The starting design is an 88-residue minibinder that lays its first helix across a CMP/dCMP-type deaminase domain-containing protein from an unclassified Candidatus Micrarchaeota archaeon. Whatever is said here about binding rests on computation rather than experiment, and the structures are likewise models.

Target sequence: MKDEKGMRVAIAAARRGLKSGGGPFGCAIFRHGKLVASACNRVVKTNDATAHSEVRAIRLAGRKLGTPFLRDCTLYSTTEPCPMCYSACHWAKIKRVVYGSFIADAARFGLNELRIPAEKMKRIGYDKIELKGGVLREECLELFKGWWASGGKPY

Starting binder sequence: GKRILEITIEIDEKKMSSEERIELLAEILSGALDEVLDEQPDYTEEQKKEVDKNFDKAMKLVEKKNGKDKVIKVLVPYGKNDPDAKDN

Backbone model:
Amino acid sequence: MKDEKGMRVAIAAARRGLKSGGGPFGCAIFRHGKLVASACNRVVKTNDATAHSEVRAIRLAGRKLGTPFLRDCTLYSTTEPCPMCYSACHWAKIKRVVYGSFIADAARFGLNELRIPAEKMKRIGYDKIELKGGVLREECLELFKGWWASGGKPY
Amino acid sequence: GKRILEITIEIDEKKMSSEERIELLAEILSGALDEVLDEQPDYTEEQKKEVDKNFDKAMKLVEKKNGKDKVIKVLVPYGKNDPDAKDN
């Protein structure tokens, strides 16, 4: 499956979340070319600081597959996973993570990012997750621009 | 009451065939509805059937327009204690 298609599903999840007052973040998890789970960010909506789109998608995928281990899965995130979400991918044994915008991009829109790139998490942790950034980055940046233009408040 | 589940795709129609767009929209909509069902474990069987019916209706419209819609809206029931509950 082409990575752009997977990223478009993640972008759709982000847009879905934005319409309901969430942050500009979305995630989709695929296995063998088929969607397993997608989720938007619900941090503010549910008062849960850990309710990032990646964490929510991993939880949903685990329930759907009946296992905590998402082997052979590719996770698509509209923004580079933060250290929390990277660690969630590690524990879920996700094979590959693809992202659009970067932590630095989110930070430029005022979001209070913990500025540790995913590649640094991988290197220091001796991890084997495959990483690919920049997929549909401009479309992912539009999520931030739209959120900010609609009165989004950084958190 | 019910809430609106909104699906938006912005793709140049020349980059993706109608068949490819319909398949992508079906996958996005199915994933969105799975997220709703996971968030609402207290849905009755009647509410689950309503979600399925509304999925089918949405996909019939998508197919009728050859996947050219950029925005699809689907109504889903509020859950018992849904924080978003209000009439729409």

The binder's first helix meets a surface rich in arginine and lysine. Its Glu35 forms salt bridges with the target's Arg16 and Arg56, while Asp34, Asp38 and Glu39 pair with other basic residues nearby. Earlier in the helix, Ile28 rests against a small nonpolar patch, the target's Val9 and Ala12. The binder's first strand and its loops add contacts around the edges. Each mutant is built on the running best, initially this design, and compared with it.

The first mutant combines E27Y and K48V. In the binder's first helix, Glu27 lies against the target's Phe30 and Leu35 and hydrogen-bonds to the Leu35 backbone; Lys48, in the second helix, makes no lasting contact. Predicted binding is much weaker, and the mutant cannot be placed reliably on the target. Losing the hydrogen bond may matter, but so might the effect of valine, a poor helix former, on the binder's fold.

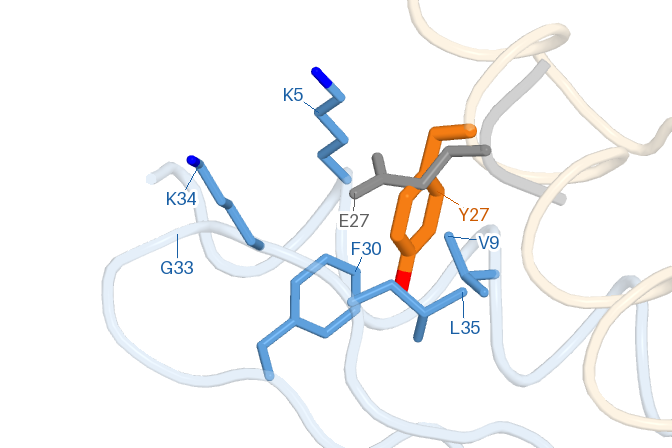
E27Y is overlaid on the earlier pose near the target's Phe30 and Leu35, with the old side chain gray, the new one orange and target residues blue. In every panel, a dashed line is a polar contact in that particular model; the description keeps to bonds found in a majority of the models.

E23Q, E35D and E39Y all alter the first helix. Glu23 grazes the target's Lys5, and Glu39 pairs with Arg42 and Arg56. Glu35, besides its salt bridges, touches Ala39 and hydrogen-bonds to the backbone of Cys40. This mutant scores far below the running best, with no dependable binding geometry. Removing negative charge and shortening Glu35 plausibly leave the target's arginines poorly matched.

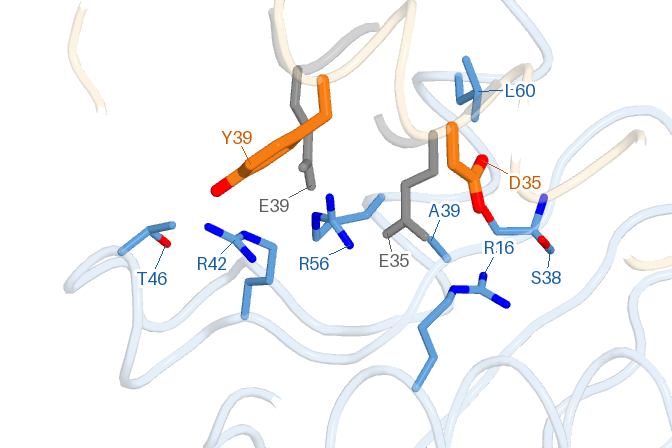
E35D and E39Y are overlaid on the earlier pose beside the target's Arg16, Arg42 and Arg56.

Next come D34Y, E35W and D38A. The binder's Asp34 pairs with the target's Lys64, Glu35 with Arg16 and Arg56, and Asp38 with Arg63 while touching Leu60. Predicted binding is greatly reduced, and the model settles on no trustworthy arrangement. Aromatic rings can lie against basic side chains, but here they probably cannot make up for the lost carboxylates.

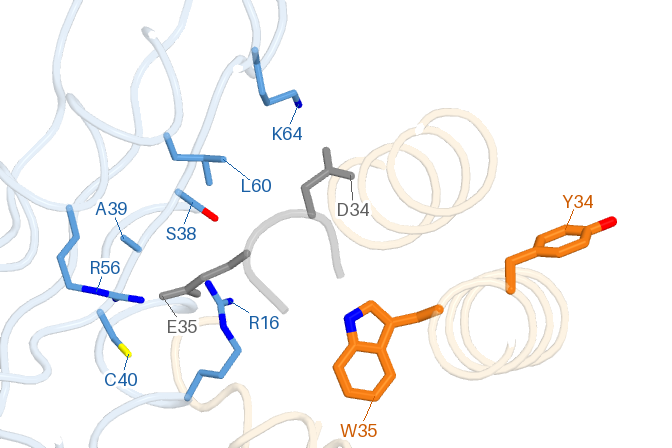
E35W and D34Y are overlaid on the earlier pose near the target's Arg16, Arg56 and Lys64.

I11E replaces a binder loop residue that leans on the target's Arg8, and D52T changes a second-helix residue with no regular target partner. Predicted binding is improved, and this mutant becomes the running best. Neither new side chain holds a persistent contact. Elsewhere, the binder's Asp34 now also rests against Lys64, and its Pro83 touches Thr46 and makes a backbone hydrogen bond to Lys45. A small shift in seating may be responsible, but the contacts do not reveal which substitution helps.

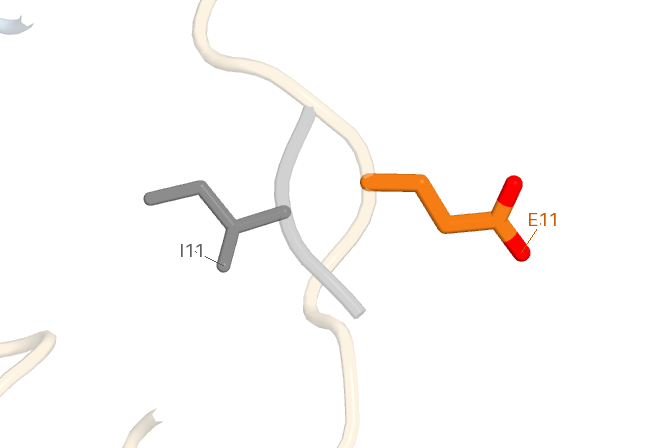
I11E is shown with the old binder overlaid on the new pose and no target residue close enough to draw.

With Glu11 and Thr52 in place, the next mutant adds E10K, I28Q and E35Q. The binder's loop residue Glu10 pairs with the target's Arg8 and Arg15, Ile28 covers Val9 and Ala12, and Glu35 bridges Arg16 and Arg56. The combination is predicted to be very harmful, and its placement is uncertain. It reverses one charge, removes another and puts a polar amide on a nonpolar patch, so the blame cannot be apportioned.

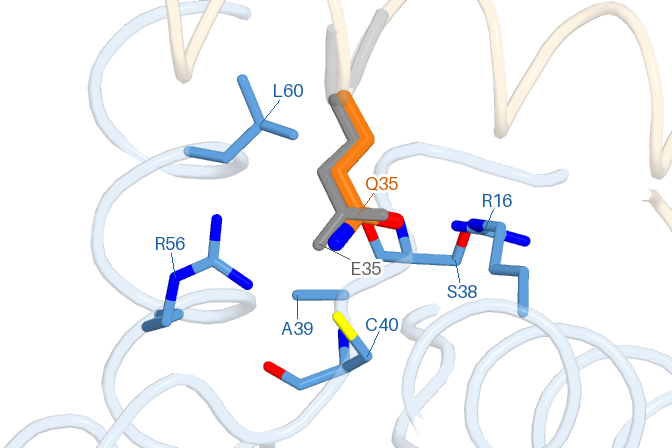
E35Q is overlaid on the earlier pose among the target's Arg16, Cys40 and Arg56.

G31Y, A32Y and E35L enlarge or neutralize residues in the middle of the binder's first helix. Gly31 skims the target's Arg16, Leu35 and Ser38, Ala32 sits against Arg16, and Glu35 pairs with Arg16 and Arg56. Predicted binding is far weaker, and no credible complex emerges. Tyrosines probably crowd a close approach between the proteins, while leucine can form neither salt bridges nor side-chain hydrogen bonds.

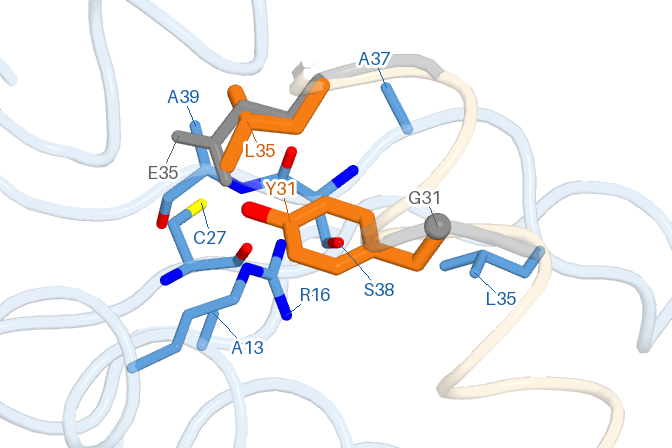
E35L and G31Y are overlaid on the earlier pose near the target's Arg16, Leu35 and Ser38.

I28V and E35D each remove one carbon, from the binder residue covering the target's Val9 and Ala12 and from the one reaching Arg16, Arg56 and the Cys40 backbone. The mutant scores well below the running best, a large loss. Val28 keeps the nonpolar contacts and Asp35 keeps the salt bridges, but the hydrogen bond to Cys40 disappears, as do those made by the binder's Glu27 and Pro83. Reach seems to matter as well as charge, although the valine may share responsibility.

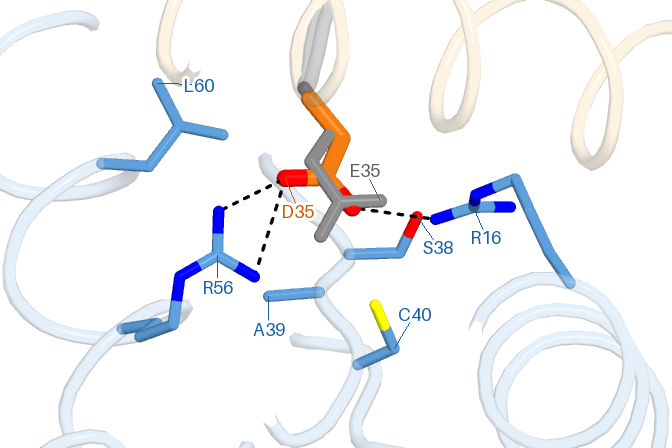
E35D is shown with the target's Arg16, Ala39, Cys40 and Arg56.

G31T adds a side chain where the binder's helix brushes the target's Leu35 and Ser38, and D84S changes a loop residue paired with Arg42 and Lys45. Predicted binding drops sharply, leaving the mutant without a reliable position. Threonine, like tyrosine earlier, may not fit in the space beside Gly31, though serine also gives up the charge of Asp84.

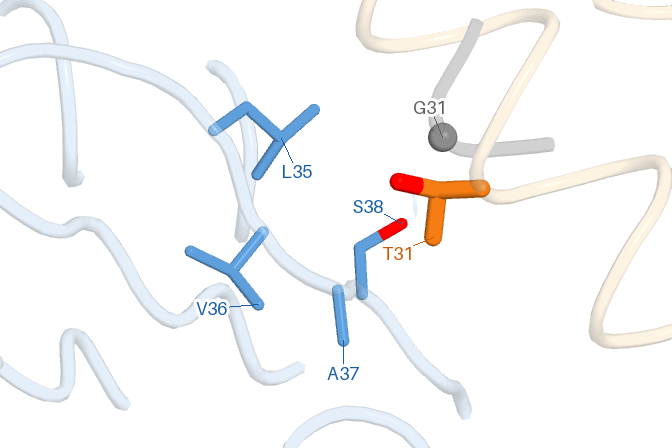
G31T is shown beside the target's Leu35, Val36, Ala37 and Ser38.

E10V, E27M and D69V exchange binder acids for nonpolar residues. Glu10 pairs with the target's Arg8 and Arg15, Glu27 meets Phe30 and Leu35, and the loop residue Asp69 has no consistent partner. Predicted binding is essentially unchanged, and the running best is retained. Val10 still touches Arg15, Met27 lies against Lys5, Val9 and Phe30, and the binder's Glu11 now forms a salt bridge with Arg8. These contacts may offset the losses; evidently neither Glu10 nor Glu27 is indispensable.

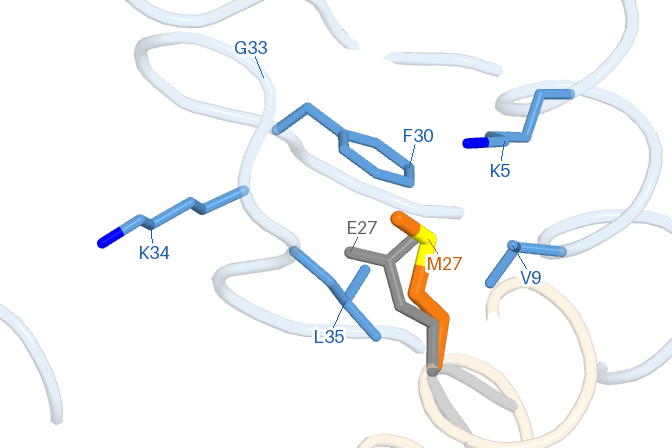
E27M is shown with the target's Lys5, Val9, Phe30 and Leu35.

Another mutant joins E10L, A32G and E35Q. In the binder, Glu10 engages the target's Arg8 and Arg15, Ala32 supports Arg16, and Glu35 spans Arg16 and Arg56. Predicted binding is much reduced. Leu10 remains against Arg15, Gly32 only brushes Arg16, and Gln35 is left with a hydrogen bond to Arg16. Since valine was tolerated at position 10, the likelier causes are the neutral amide at 35 and the helix-loosening glycine at 32.

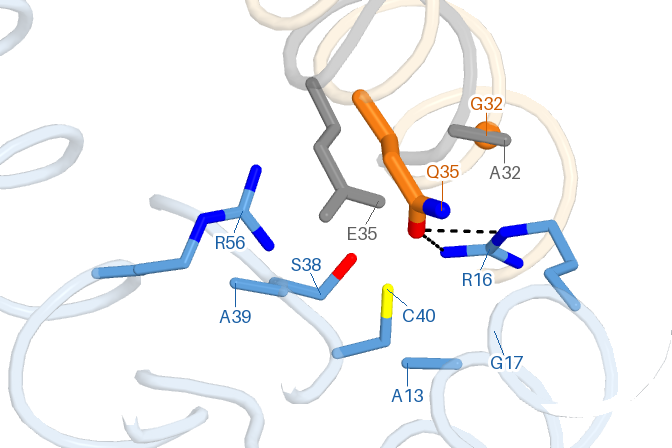
E35Q and A32G are shown near the target's Arg16, Cys40 and Arg56.

K2Y, E19K and Y78R fall in the binder's first strand, first helix and a late loop, at positions with no sustained target contact. Together they are predicted to be harmless but offer no clear gain, so they are not kept. The new residues also stay out of the interface, although the binder's Pro83 now touches the target's Arg42. Added positive charge appears tolerable at these positions.

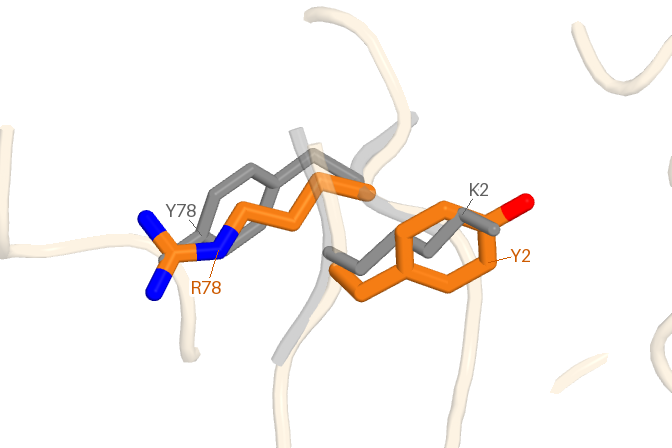
K2Y and Y78R are shown with no target residue close enough to draw.

E27Y returns, now with D34E and D38G. The binder's Glu27 contacts the target's Phe30 and Leu35, Asp34 pairs with Lys64, and Asp38 meets Leu60 and Arg63. This set scores far below the running best. Tyr27 finds a place against Lys5, Phe30 and Leu35 and hydrogen-bonds to the Gly33 backbone, but Glu34 and Gly38 make only glancing contacts. The lost salt bridges to Lys64 and Arg63 are a plausible cause, though tyrosine, present in two poor mutants, is not cleared.

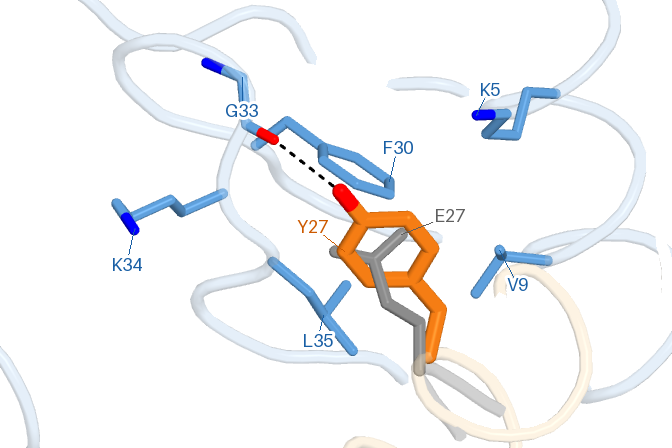
E27Y is shown with the target's Lys5, Phe30, Gly33 and Leu35.

E6R reverses a charge in the binder's first strand that pairs with the target's Lys19, while D38E lengthens the acid beside Leu60 and Arg63. Predicted binding is weaker. Glu38 keeps its partners and adds a salt bridge to Arg56, whereas Arg6 lies against Lys19 with no favorable charge pairing. Repulsion there may outweigh the new bridge, but the substitutions are not tested separately.

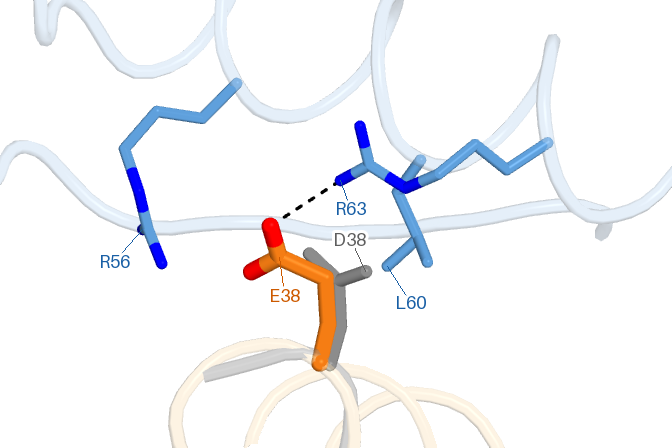
D38E is shown with the target's Arg56, Leu60 and Arg63.

E23L, E35K and E39P replace first-helix glutamates that pair with the target's Lys5, with Arg16 and Arg56, and with Arg42 and Arg56, respectively. The changes are predicted to be severely harmful, and the binder's location becomes uncertain. Lysine would bring positive charge between arginines, and proline could distort the end of the helix.

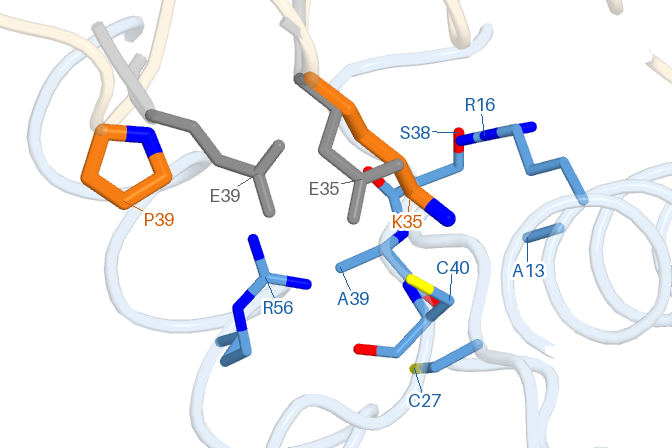
E35K and E39P are overlaid on the earlier pose near the target's Arg16, Cys40 and Arg56.

M16F and D34F introduce aromatic rings at a binder loop position with no stable contact and at the helix position paired with the target's Lys64. Predicted binding is much weaker. Phe16 reaches Arg8 and Phe34 nestles against Ala37, Leu60 and Lys64, but the Lys64 salt bridge is gone, along with the hydrogen bond from the binder's Pro83 to Lys45. The added nonpolar contact apparently does not repay these losses.

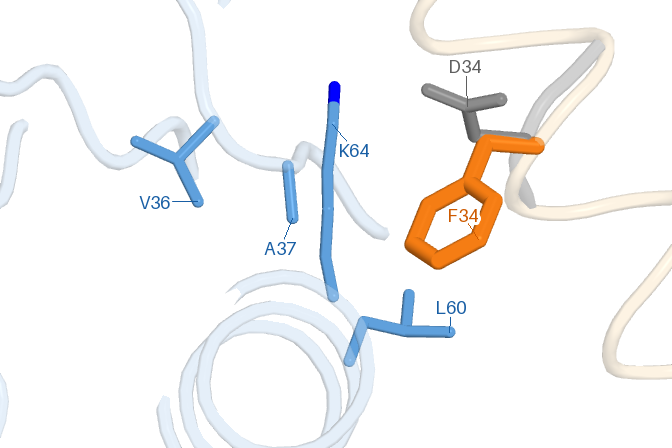
D34F is shown with the target's Ala37, Leu60 and Lys64.

E10K, E27D and E39D reverse one binder charge and shorten two acids. Glu10 pairs with the target's Arg8 and Arg15, Glu27 contacts Phe30 and the Leu35 backbone, and Glu39 bridges Arg42 and Arg56. Predicted binding is stronger, and all three substitutions join the running best. Lys10 still rests on Arg15, Asp27 trades the backbone hydrogen bond for a salt bridge with Lys5 while touching Leu35, and Asp39 keeps its arginine partners. A close approach between the binder's Arg3 and the target's Arg42 also disappears, though it did so in some poor mutants too. The new Lys5 pairing may help, but no single substitution can be credited.

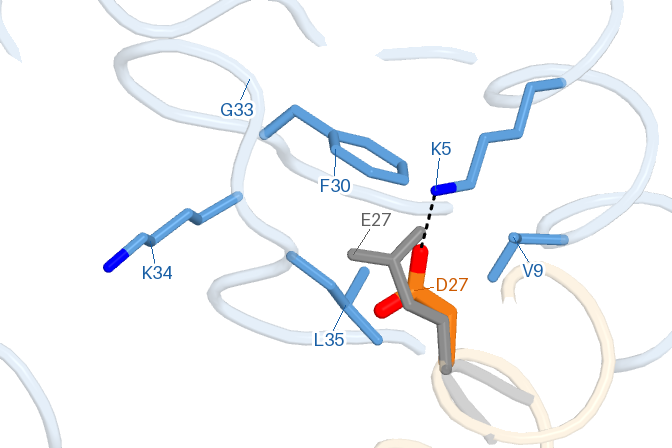
E27D is shown with the target's Lys5, Phe30 and Leu35.

On this background, E6Q neutralizes the binder's partner for the target's Lys19, and E35M replaces the acid reaching Arg16, Arg56 and Cys40. The mutant scores far below the running best and has no well-defined position on the target. Methionine has roughly the reach of glutamate, so the result suggests that length without charge is insufficient, with the neutral Gln6 possibly adding to the loss.

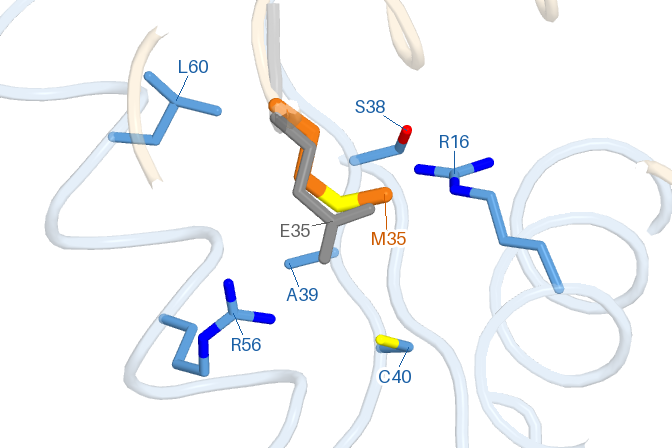
E35M is overlaid on the earlier pose among the target's Arg16, Cys40 and Arg56.

The best design overall carries E10K, I11E, E27D, E39D and D52T. Its predicted binding is much stronger than that of the start, and its interface is modelled with confidence.

Final binder sequence: GKRILEITIKEDEKKMSSEERIELLADILSGALDEVLDDQPDYTEEQKKEVTKNFDKAMKLVEKKNGKDKVIKVLVPYGKNDPDAKDN

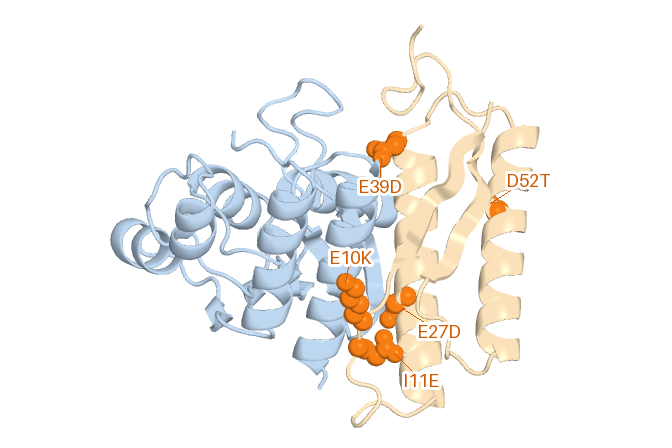
The final complex shows the target in pale blue and the binder in pale orange, with side chains that differ from the start as orange spheres.

For this target, the predictions favor a helix that presents acids to the basic surface. The strongest case is for the binder's Glu35, which reaches Arg16, Arg56 and the Cys40 backbone: every mutant replacing it fares far worse, though each also carries other substitutions. Around it, the favored arrangement has Asp34 facing Lys64, Asp38 facing Arg63, a short acid at 39 facing Arg42 and Arg56, and Asp27 facing Lys5. Outside the helix, the binder's Glu6 and Asp84 are best kept acidic, for the target's Lys19 and Lys45.

The predictions also favor keeping the binder's Ile28 over the target's Val9 and Ala12, and its small Gly31 and Ala32 where the proteins approach closely. Binder position 10 accepts valine or lysine, and position 27 can take methionine. They weigh against adding bulk at 31 and 32, placing glycine or proline at the helix's other contact positions, and exchanging the central salt bridges for nonpolar contact.